A binder for the XRE family transcriptional regulator from Clostridium faced a problem of mixed chemistry. The helical site presented glutamates, lysines and glutamines, which cost energy to strip of water, alongside a few nonpolar groups. An antibody Fv had to cover this surface while giving any buried polar atoms new partners.

Target sequence: MERWQQEAREATIEGFKQNRKLNGMTQTELGRKAGISQPNITRFESGSYNPSLDFMVKIAAAMGKRVQITLVDE

Starting Fv: VH: EVQLLESGGGLVQPGGSLRLSCAASGFDLDDYGMTWVRQAPGKGLEWVSSITSLGGLTYYADSVKGRFTISRDNSKNTLYLQMNSLRAEDTAVYYCAKIGWYGFNPSGLDLWGRGTLVTVSS VL: DIQMTQSPSSLSASVGDRVTITCRASQSIRNKLNWYQQKPGKAPKLLIYAASNLQSGVPSRFSGSGSGTDFTLTISSLQPEDFATYYCQQSYRYPWTFGQGTKLEIK

Structure prediction before any mutation:
């Protein structure tokens, strides 16, 4: 169970970080658009912060994306 | 210039150990998951191990679990593969490779090193 | 584990030919299928990712198709530099697995 929590968390962080880079955005630019401080973007991308769904939706929206959640079989 | 360069291969006896290094240049290793793939002489490609960009998760082929350890030192921009209890069947060219991304998905192994040869022989 | 089976194991073709290589997964991998080219003495090179997306810098004569279990790599007009071994690889689930390879020889 703890491993599955860590897998979901790291995949989410990696996906958001890579999407930010693909959009050519710095952490500061993302924070400004999302209404989130740059230090909190850094904490999220470093894995030291467990983000809320609302936090993730704000970041996605700042990148022109929306969040869709899918559950998959083991 | 963007590249990966493996080192640390060589000849070793069965039961021995080697540590492979993969130095990244031209990009930050901490932005990407990384992978080791091996190829025995005259044979196909075999996935060996992967590690996430943050290093919190590692994955291993069954043939190497308990014997090999993947790790990364992002401050040195370097990926490692510690290989213990080596066997003849571990003889191969070992490649490090970067996991690419498109959107929210991995896009395959989009950058490869030139490989380093490991020979396990009496 | 997901086995990947390539067909054919080898083939010979002439410059200008249309070449098709297939890859079958033992269970659905959705579109998580990548194709690589490897020339003798060289590292593999990514050609196609996510079944049908052409990697940057790869000539447009290469294309990929398929989803689920059956996938195809096509070279629309074979060139002399396409002499190589081709591998499919699934990235749907660890352990990642490669097909056994298809050796393409130019007549």
């Amino acid at each position: 169970m703890e491993r599955w929590q860590q897998e979901a968390r790291e995949a989410t962080i990696e996906g958001f970080k890579q999407n930010r880079k693909l959009n050519g955005m710095t952490q500061t630019e993302l924070g400004r658009k999302a209404g989130i401080s740059q230090p909190n973007i850094t904490r999220f991308e470093s894995g030291s912060y467990n983000p809320s769904l609302d936090f993730m939706v704000k970041i996605a929206a700042a990148m022109g994306k929306r969040v869709q959640i899918t559950l998959v079989d083991e | 210039e963007v590249q990966l360069l493996e080192s640390g291969g060589g000849l070793v006896q069965p039961g021995g150990s080697l540590r492979l290094s993969c130095a990244a240049s031209g990009f930050d290793l901490d932005d990407y998951g990384m992978t080791w793939v091996r190829q025995a002489p005259g044979k196909g490609l075999e996935w060996v191990s992967s590690i996430t960009s943050l290093g919190g998760l590692t994955y291993y082929a069954d043939s190497v679990k308990g014997r090999f350890t993947i790790s990364r030192d992002n401050s040195k921009n370097t990926l490692y593969l510690q290989m213990n209890s080596l066997r003849a069947e571990d003889t191969a060219v070992y490649y490090c490779a970067k996991i690419g991304w498109y959107g929210f998905n991995p896009s395959g192994l989009d950058l490869w090193g030139r490989g380093t040869l490991v020979t396990v022989s009496s | 584990d997901i086995q990947m089976t390539q067909s054919p194991s080898s083939l010979s073709a002439s410059v200008g030919d249309r070449v098709t290589i297939t890859c079958r997964a033992s269970q659905s991998i959705r579109n998580k299928l990548n194709w690589y080219q490897q020339k003798p003495g060289k590292a593999p090179k990514l050609l196609i990712y996510a079944a049908s997306n052409l990697q940057s810098g790869v000539p447009s004569r290469f294309s990929g198709s398929g989803s689920g279990t059956d996938f195809t790599l096509t070279i629309s007009s074979l060139q002399p530099e396409d002499f190589a071994t081709y591998y499919c690889q699934q990235s749907y689930r660890y352990p990642w697995t490669f097909g056994q390879g298809t050796k393409l020889e130019i007549k």

All structures and binding effects described here were computed, and none was measured. The prefixes H: and L: mark the heavy and light chains, numbered sequentially, and unprefixed residues belong to the target. Each candidate was made from, and compared with, the incumbent, the best design up to that point.

## Candidate 1: H:Y32N and H:Y102V

With H:Y32N in CDR-H1 and H:Y102V in CDR-H3, predicted affinity fell. H:Tyr32 had packed against Gln18, while H:Tyr102 only grazed Leu22. Removing both rings may have cost packing or loop support, but the candidate could not be placed reliably enough to tell.

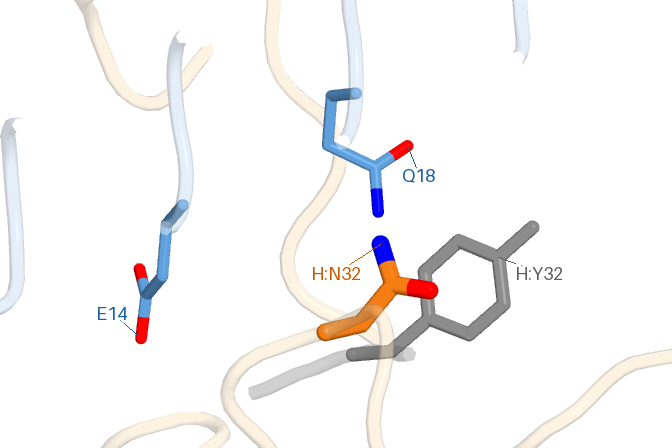
H:Y32N near Glu14 and Gln18, with the old side chain gray, the new one orange and target residues blue. These views use one predicted model apiece and draw its polar contacts as dashes; the text counts only contacts that most of the models share.

## Candidate 2: H:S53L

The CDR-H2 substitution H:S53L left predicted affinity about level. Serine had hydrogen-bonded to Glu14, whereas leucine packed against it. The H:Gly33 backbone gained a bond to Glu14, and H:Thr52 and H:Leu54 added contacts with Glu10, perhaps offsetting the lost hydroxyl. The starting design remained the incumbent.

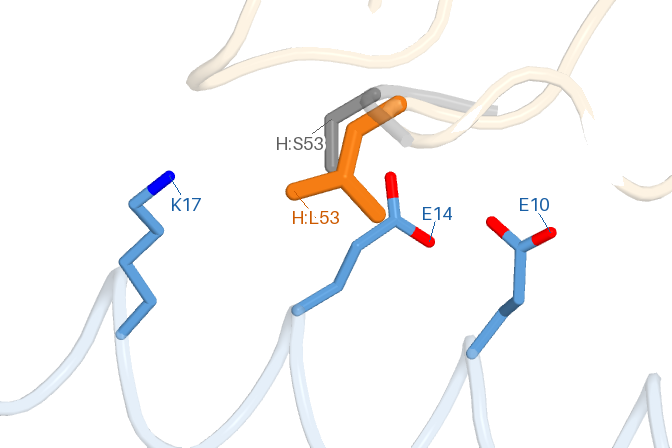
H:S53L with Glu10, Glu14 and Lys17.

## Candidate 3: H:D30E

Lengthening a CDR-H1 acid through H:D30E made little difference to predicted affinity, and it was not kept. H:Asp30 had bonded to Lys17 through its backbone. Glutamate preserved the charge but scarcely reached that lysine, so the extra methylene brought no evident benefit.

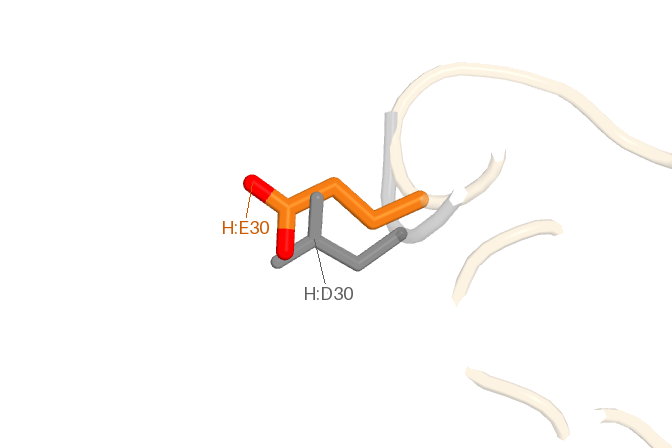
H:D30E, with no target residue close enough to be drawn.

## Candidate 4: H:G56L and H:Y59Q

Pairing H:G56L with H:Y59Q in CDR-H2 lowered predicted affinity. The H:Gly56 backbone had bonded to Glu10, and H:Tyr59 had lightly touched Arg3 and Glu7. Leucine may have crowded the loop, although an uncertain pose and a second substitution left the cause open.

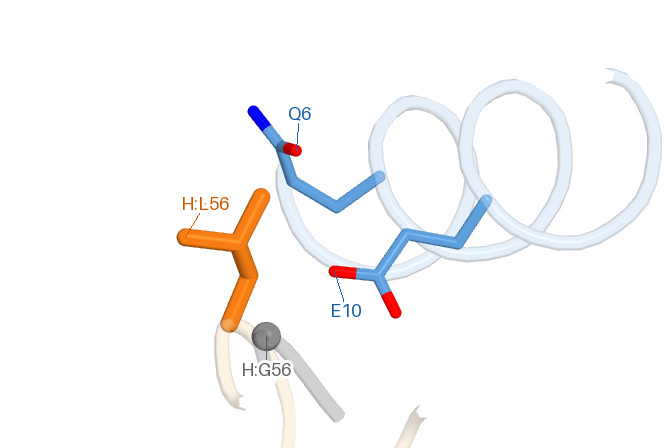
H:G56L beside Gln6 and Glu10.

## Candidate 5: H:T58A

Predicted affinity held roughly steady with H:T58A in CDR-H2. Threonine had bonded to Arg3 through its backbone, which alanine could in principle also do. No dependable pose confirmed this, and the incumbent stayed.

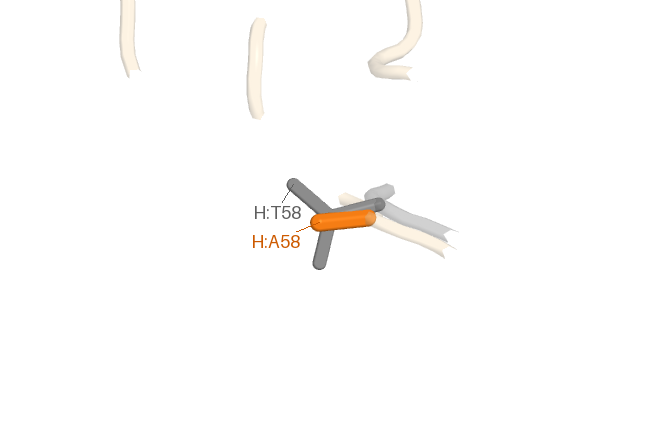
H:T58A, with no target residue within drawing distance.

## Candidate 6: H:T52D and H:G56E

The substitutions H:T52D and H:G56E brought a fall in predicted affinity. Both original residues had hydrogen-bonded to Glu10. Placing two carboxylates beside a third would be expected to cause repulsion, a plausible explanation that the poorly defined complex could not confirm.

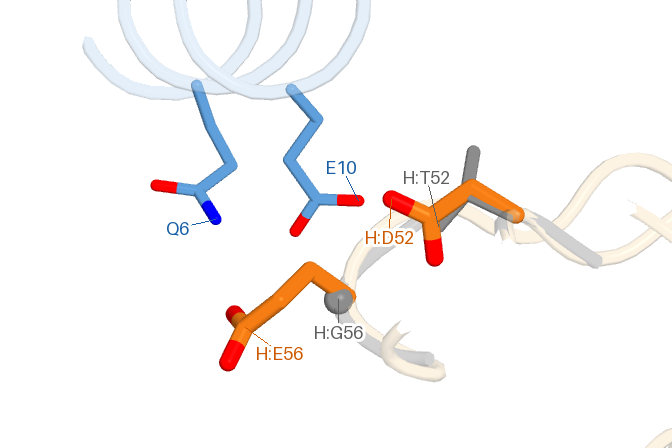
H:T52D and H:G56E laid onto the earlier design's pose, near Gln6 and Glu10.

## Candidate 7: H:Y32F and H:Y102W

Together, H:Y32F and H:Y102W left predicted affinity essentially unchanged and were set aside. Phenylalanine packed on Gln18 as tyrosine had, suggesting that the hydroxyl was dispensable, while H:Trp102 found no lasting partner. Elsewhere, H:Ser53 gained contacts with Glu14 as H:Trp101 lost its hydrogen bond to that residue.

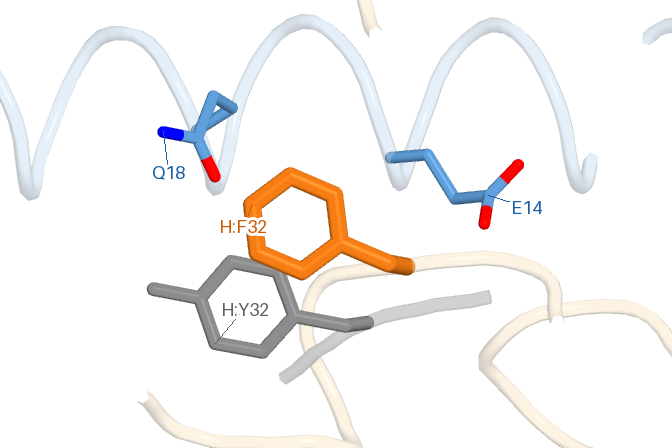
H:Y32F next to Glu14 and Gln18.

## Candidate 8: H:D30V and H:F104L

Predicted affinity declined when H:D30V was combined with H:F104L. The first removed an acid near Lys17, and the second removed a CDR-H3 ring that had lain against Gly15 and Phe16. Either loss could have mattered, and no trustworthy pose emerged.

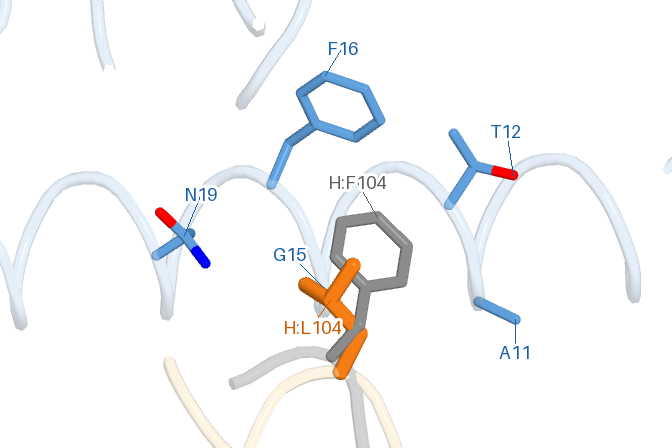
H:F104L with Ala11, Thr12, Gly15, Phe16 and Asn19.

## Candidate 9: H:S53M

H:S53M raised predicted affinity and became the incumbent. In place of serine's hydrogen bond to Glu14, methionine packed against both Glu14 and Lys17. Charged residues have nonpolar stems, and the long, flexible methionine probably fitted along these better than the branched leucine, which had packed only on Glu14.

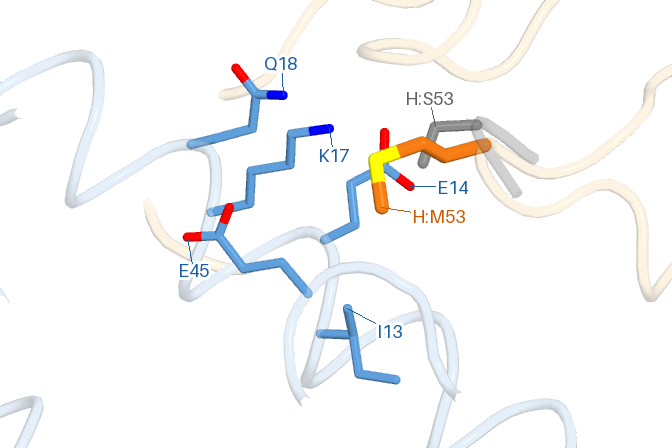
H:S53M among Ile13, Glu14, Lys17 and Gln18.

## Candidate 10: H:L54V and H:Y59H

Adding H:L54V and H:Y59H to CDR-H2 made predicted affinity fall. The shorter valine kept leucine's packing on Glu10 and Ile13 but missed Ser46. In the incumbent, H:Tyr59 hydrogen-bonded to Glu7; histidine merely packed there and bonded to Arg3 instead. H:Leu57 and H:Thr58 also lost contact with Arg3, so the cost could not be assigned to one position.

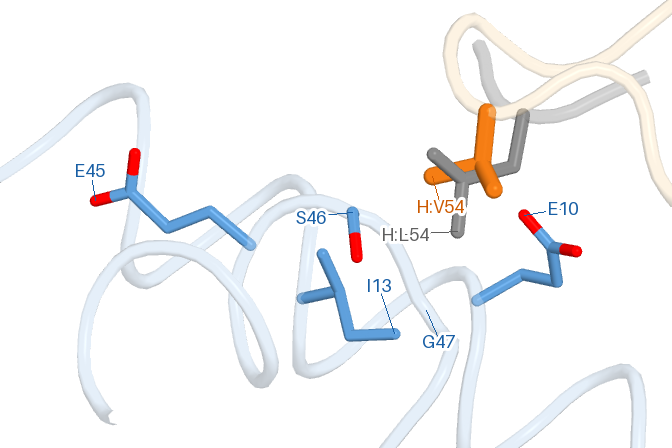
H:L54V near Glu10, Ile13 and Ser46.

## Candidate 11: H:F104L

On its own, H:F104L reduced predicted affinity. The phenylalanine had covered Thr12, Gly15 and Phe16. Glycine leaves a helix surface open to a flat ring, and leucine presumably filled that space less well, although its placement was uncertain. This substitution may therefore have contributed to the decline in candidate 8.

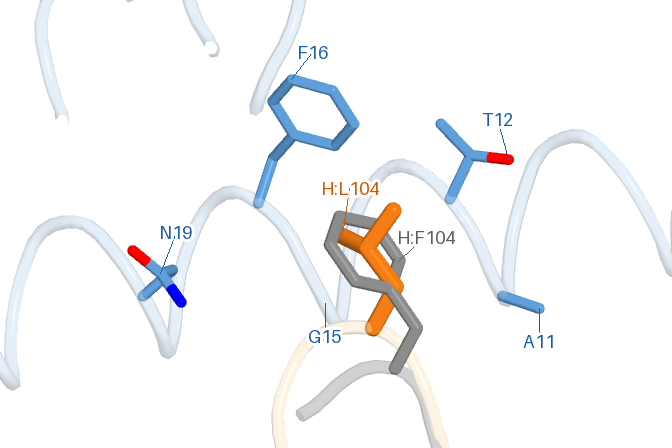
H:F104L facing Thr12, Gly15 and Phe16.

## Candidate 12: H:Y59S and L:R30F

For H:Y59S with L:R30F in CDR-L1, predicted affinity dropped. Serine, like histidine before it, bonded to Arg3 in place of Glu7, and H:Leu57 lost its packing on Glu10. L:Arg30 had only brushed Val72, and phenylalanine made no stable contact. Tyrosine's reach to Glu7 seemed useful, though it was never tested alone.

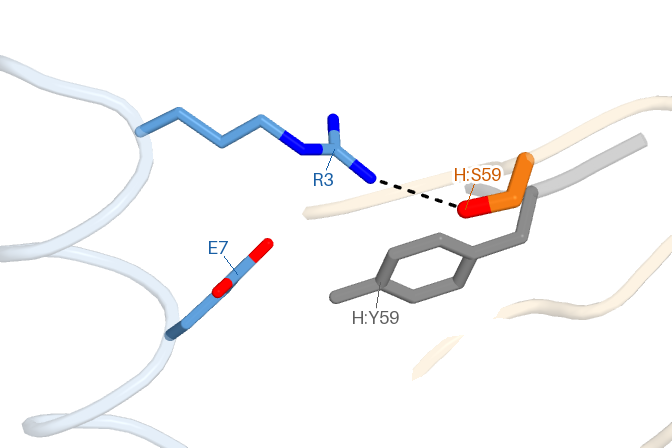
H:Y59S with Arg3 and Glu7.

## Candidate 13: H:G56S and H:W101V

Predicted affinity rose with H:G56S and H:W101V, and both were carried forward. Serine retained the backbone bond to Glu10 and added one from its hydroxyl, a small donor well suited to a carboxylate. The H:Leu54 backbone also bonded to Glu10, though some leucine packing nearby was lost. In CDR-H3, valine kept tryptophan's packing on Glu14 and Gln18 but gave up Gly15. The richer bonding to Glu10 may have explained the gain, but neither substitution was isolated.

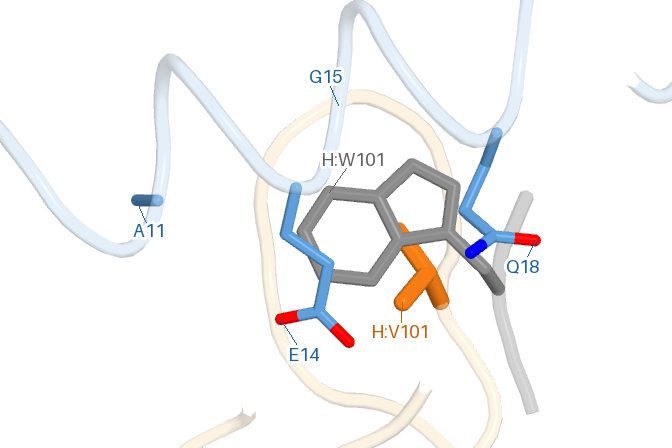
H:W101V near Ala11, Glu14, Gly15 and Gln18.

## Candidate 14: H:Y32H and H:G103R

H:Y32H and H:G103R produced a rise in predicted affinity and a new incumbent. Histidine gave up tyrosine's packing on Gln18 and only skimmed Glu14. Arginine, replacing a CDR-H3 glycine that had grazed Gly15, held no steady contact. These direct contacts did not explain the result. The loops may have settled differently, since new backbone bonds joined H:Gly55 to Glu10 and H:Val101 to Gln18, while H:Asp31 lost its bond to Gln18 and H:Met53 its packing on Lys17.

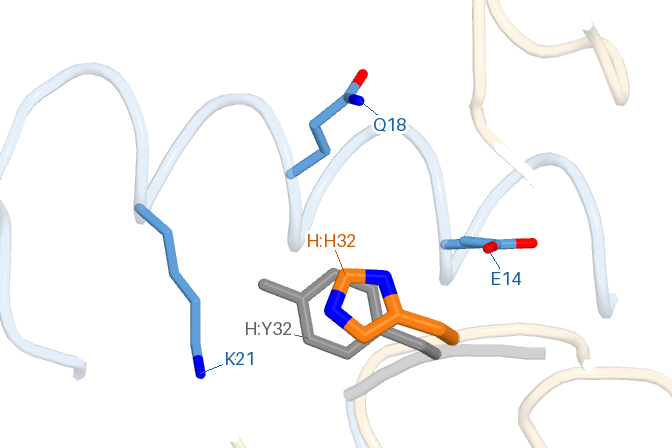
H:Y32H with Glu14, Gln18 and Lys21.

## Candidate 15: H:T52H

The single substitution H:T52H sent predicted affinity sharply down. Threonine had both packed on Glu10 and hydrogen-bonded to it. Histidine can also donate a bond, but its ring was probably too large for this closely fitted loop. The resulting pose was too uncertain to interpret.

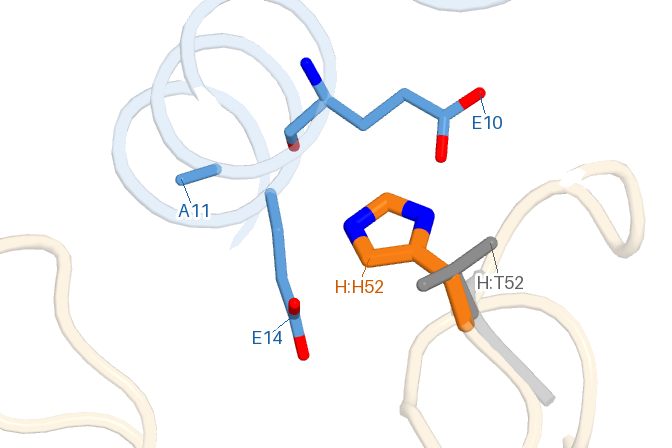
H:T52H beside Glu10, Ala11 and Glu14.

## Candidate 16: H:M53K and H:S56Y

A large fall in predicted affinity followed H:M53K and H:S56Y. Methionine had been packing on Ile13 and Glu14, and both residues had bonded to Glu10. Lysine may have put a charge against a nonpolar patch, and tyrosine may have crowded Glu10. Without a reliable pose, both ideas remained inferences.

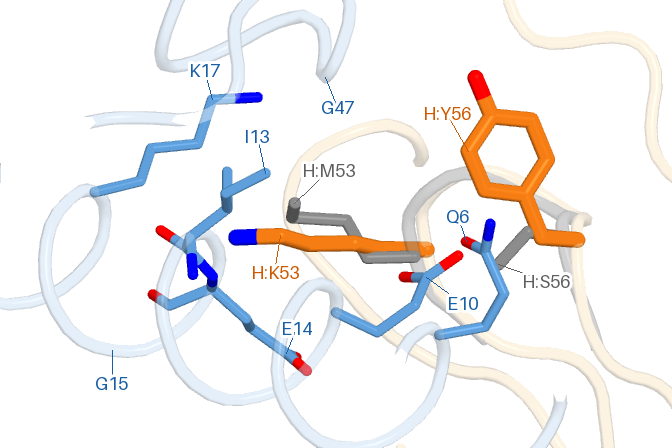
H:M53K and H:S56Y laid onto the earlier design's pose, near Glu10, Ile13, Glu14 and Lys17.

## Candidate 17: H:D31E and H:G33N

With H:D31E and H:G33N in CDR-H1, predicted affinity fell steeply. Aspartate had formed salt bridges with Lys17 and Lys21, but glutamate kept only the latter. Asparagine bonded to Glu14 through its side chain, replacing glycine's backbone bond. Contacts with Arg3 returned, yet backbone bonds to Lys17, Glu10 and Gln18 disappeared, suggesting that the larger residues had shifted several loops.

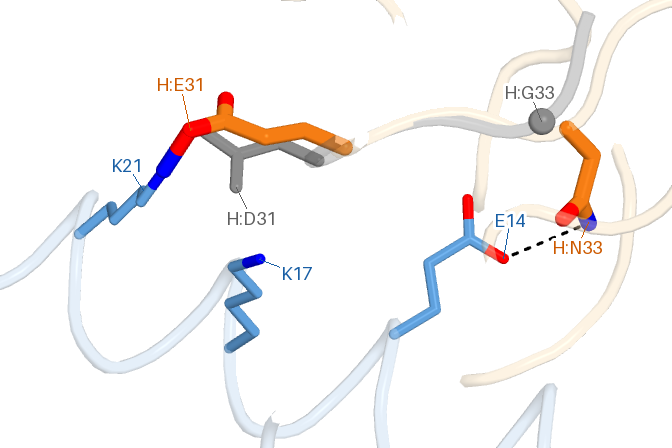
H:D31E and H:G33N with Glu14, Lys17 and Lys21.

## What the target favored

The best design was candidate 14, carrying H:Y32H, H:S53M, H:G56S, H:W101V and H:G103R. Its predicted affinity stood far above that of the starting Fv, and its interface was modelled with moderate confidence.

Final Fv: VH: EVQLLESGGGLVQPGGSLRLSCAASGFDLDDHGMTWVRQAPGKGLEWVSSITMLGSLTYYADSVKGRFTISRDNSKNTLYLQMNSLRAEDTAVYYCAKIGVYRFNPSGLDLWGRGTLVTVSS VL: DIQMTQSPSSLSASVGDRVTITCRASQSIRNKLNWYQQKPGKAPKLLIYAASNLQSGVPSRFSGSGSGTDFTLTISSLQPEDFATYYCQQSYRYPWTFGQGTKLEIK

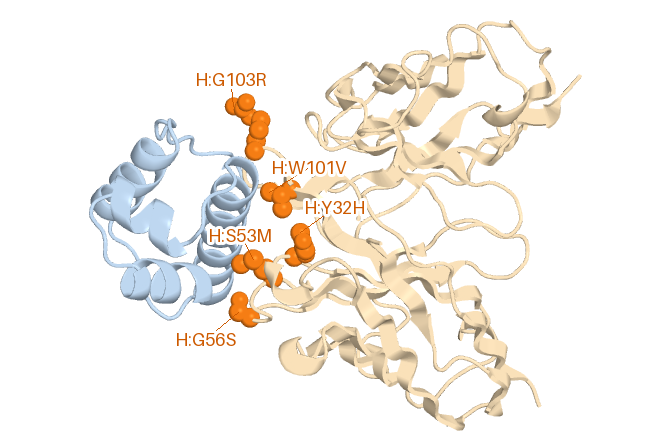
The whole final complex, with the target pale blue, the binder pale orange and the side chains that differ from the start as orange spheres.

The predictions favored a compact CDR-H2 around Glu10, with small hydroxyl side chains at H:52 and H:56 and backbone bonds from H:53 through H:56. They preferred flexible, nonpolar methionine at H:53 against Ile13 and Glu14, and aromatic phenylalanine at H:104 over Thr12, Gly15 and Phe16. With less direct evidence, they supported aspartate at H:31 between Lys17 and Lys21, glycine at H:33 beside Glu14, leucine at H:54 reaching Ser46, and tyrosine at H:59 reaching Glu7. Valine sufficed at H:101 against Glu14 and Gln18, and L:Arg93 made an untested contact with Glu74.

The changes to avoid, by these predictions, were a ring at H:52 and leucine at H:104. Judging from paired substitutions, acids or bulk near Glu10, a charge at H:53 and enlargement of H:31 and H:33 were also disfavored.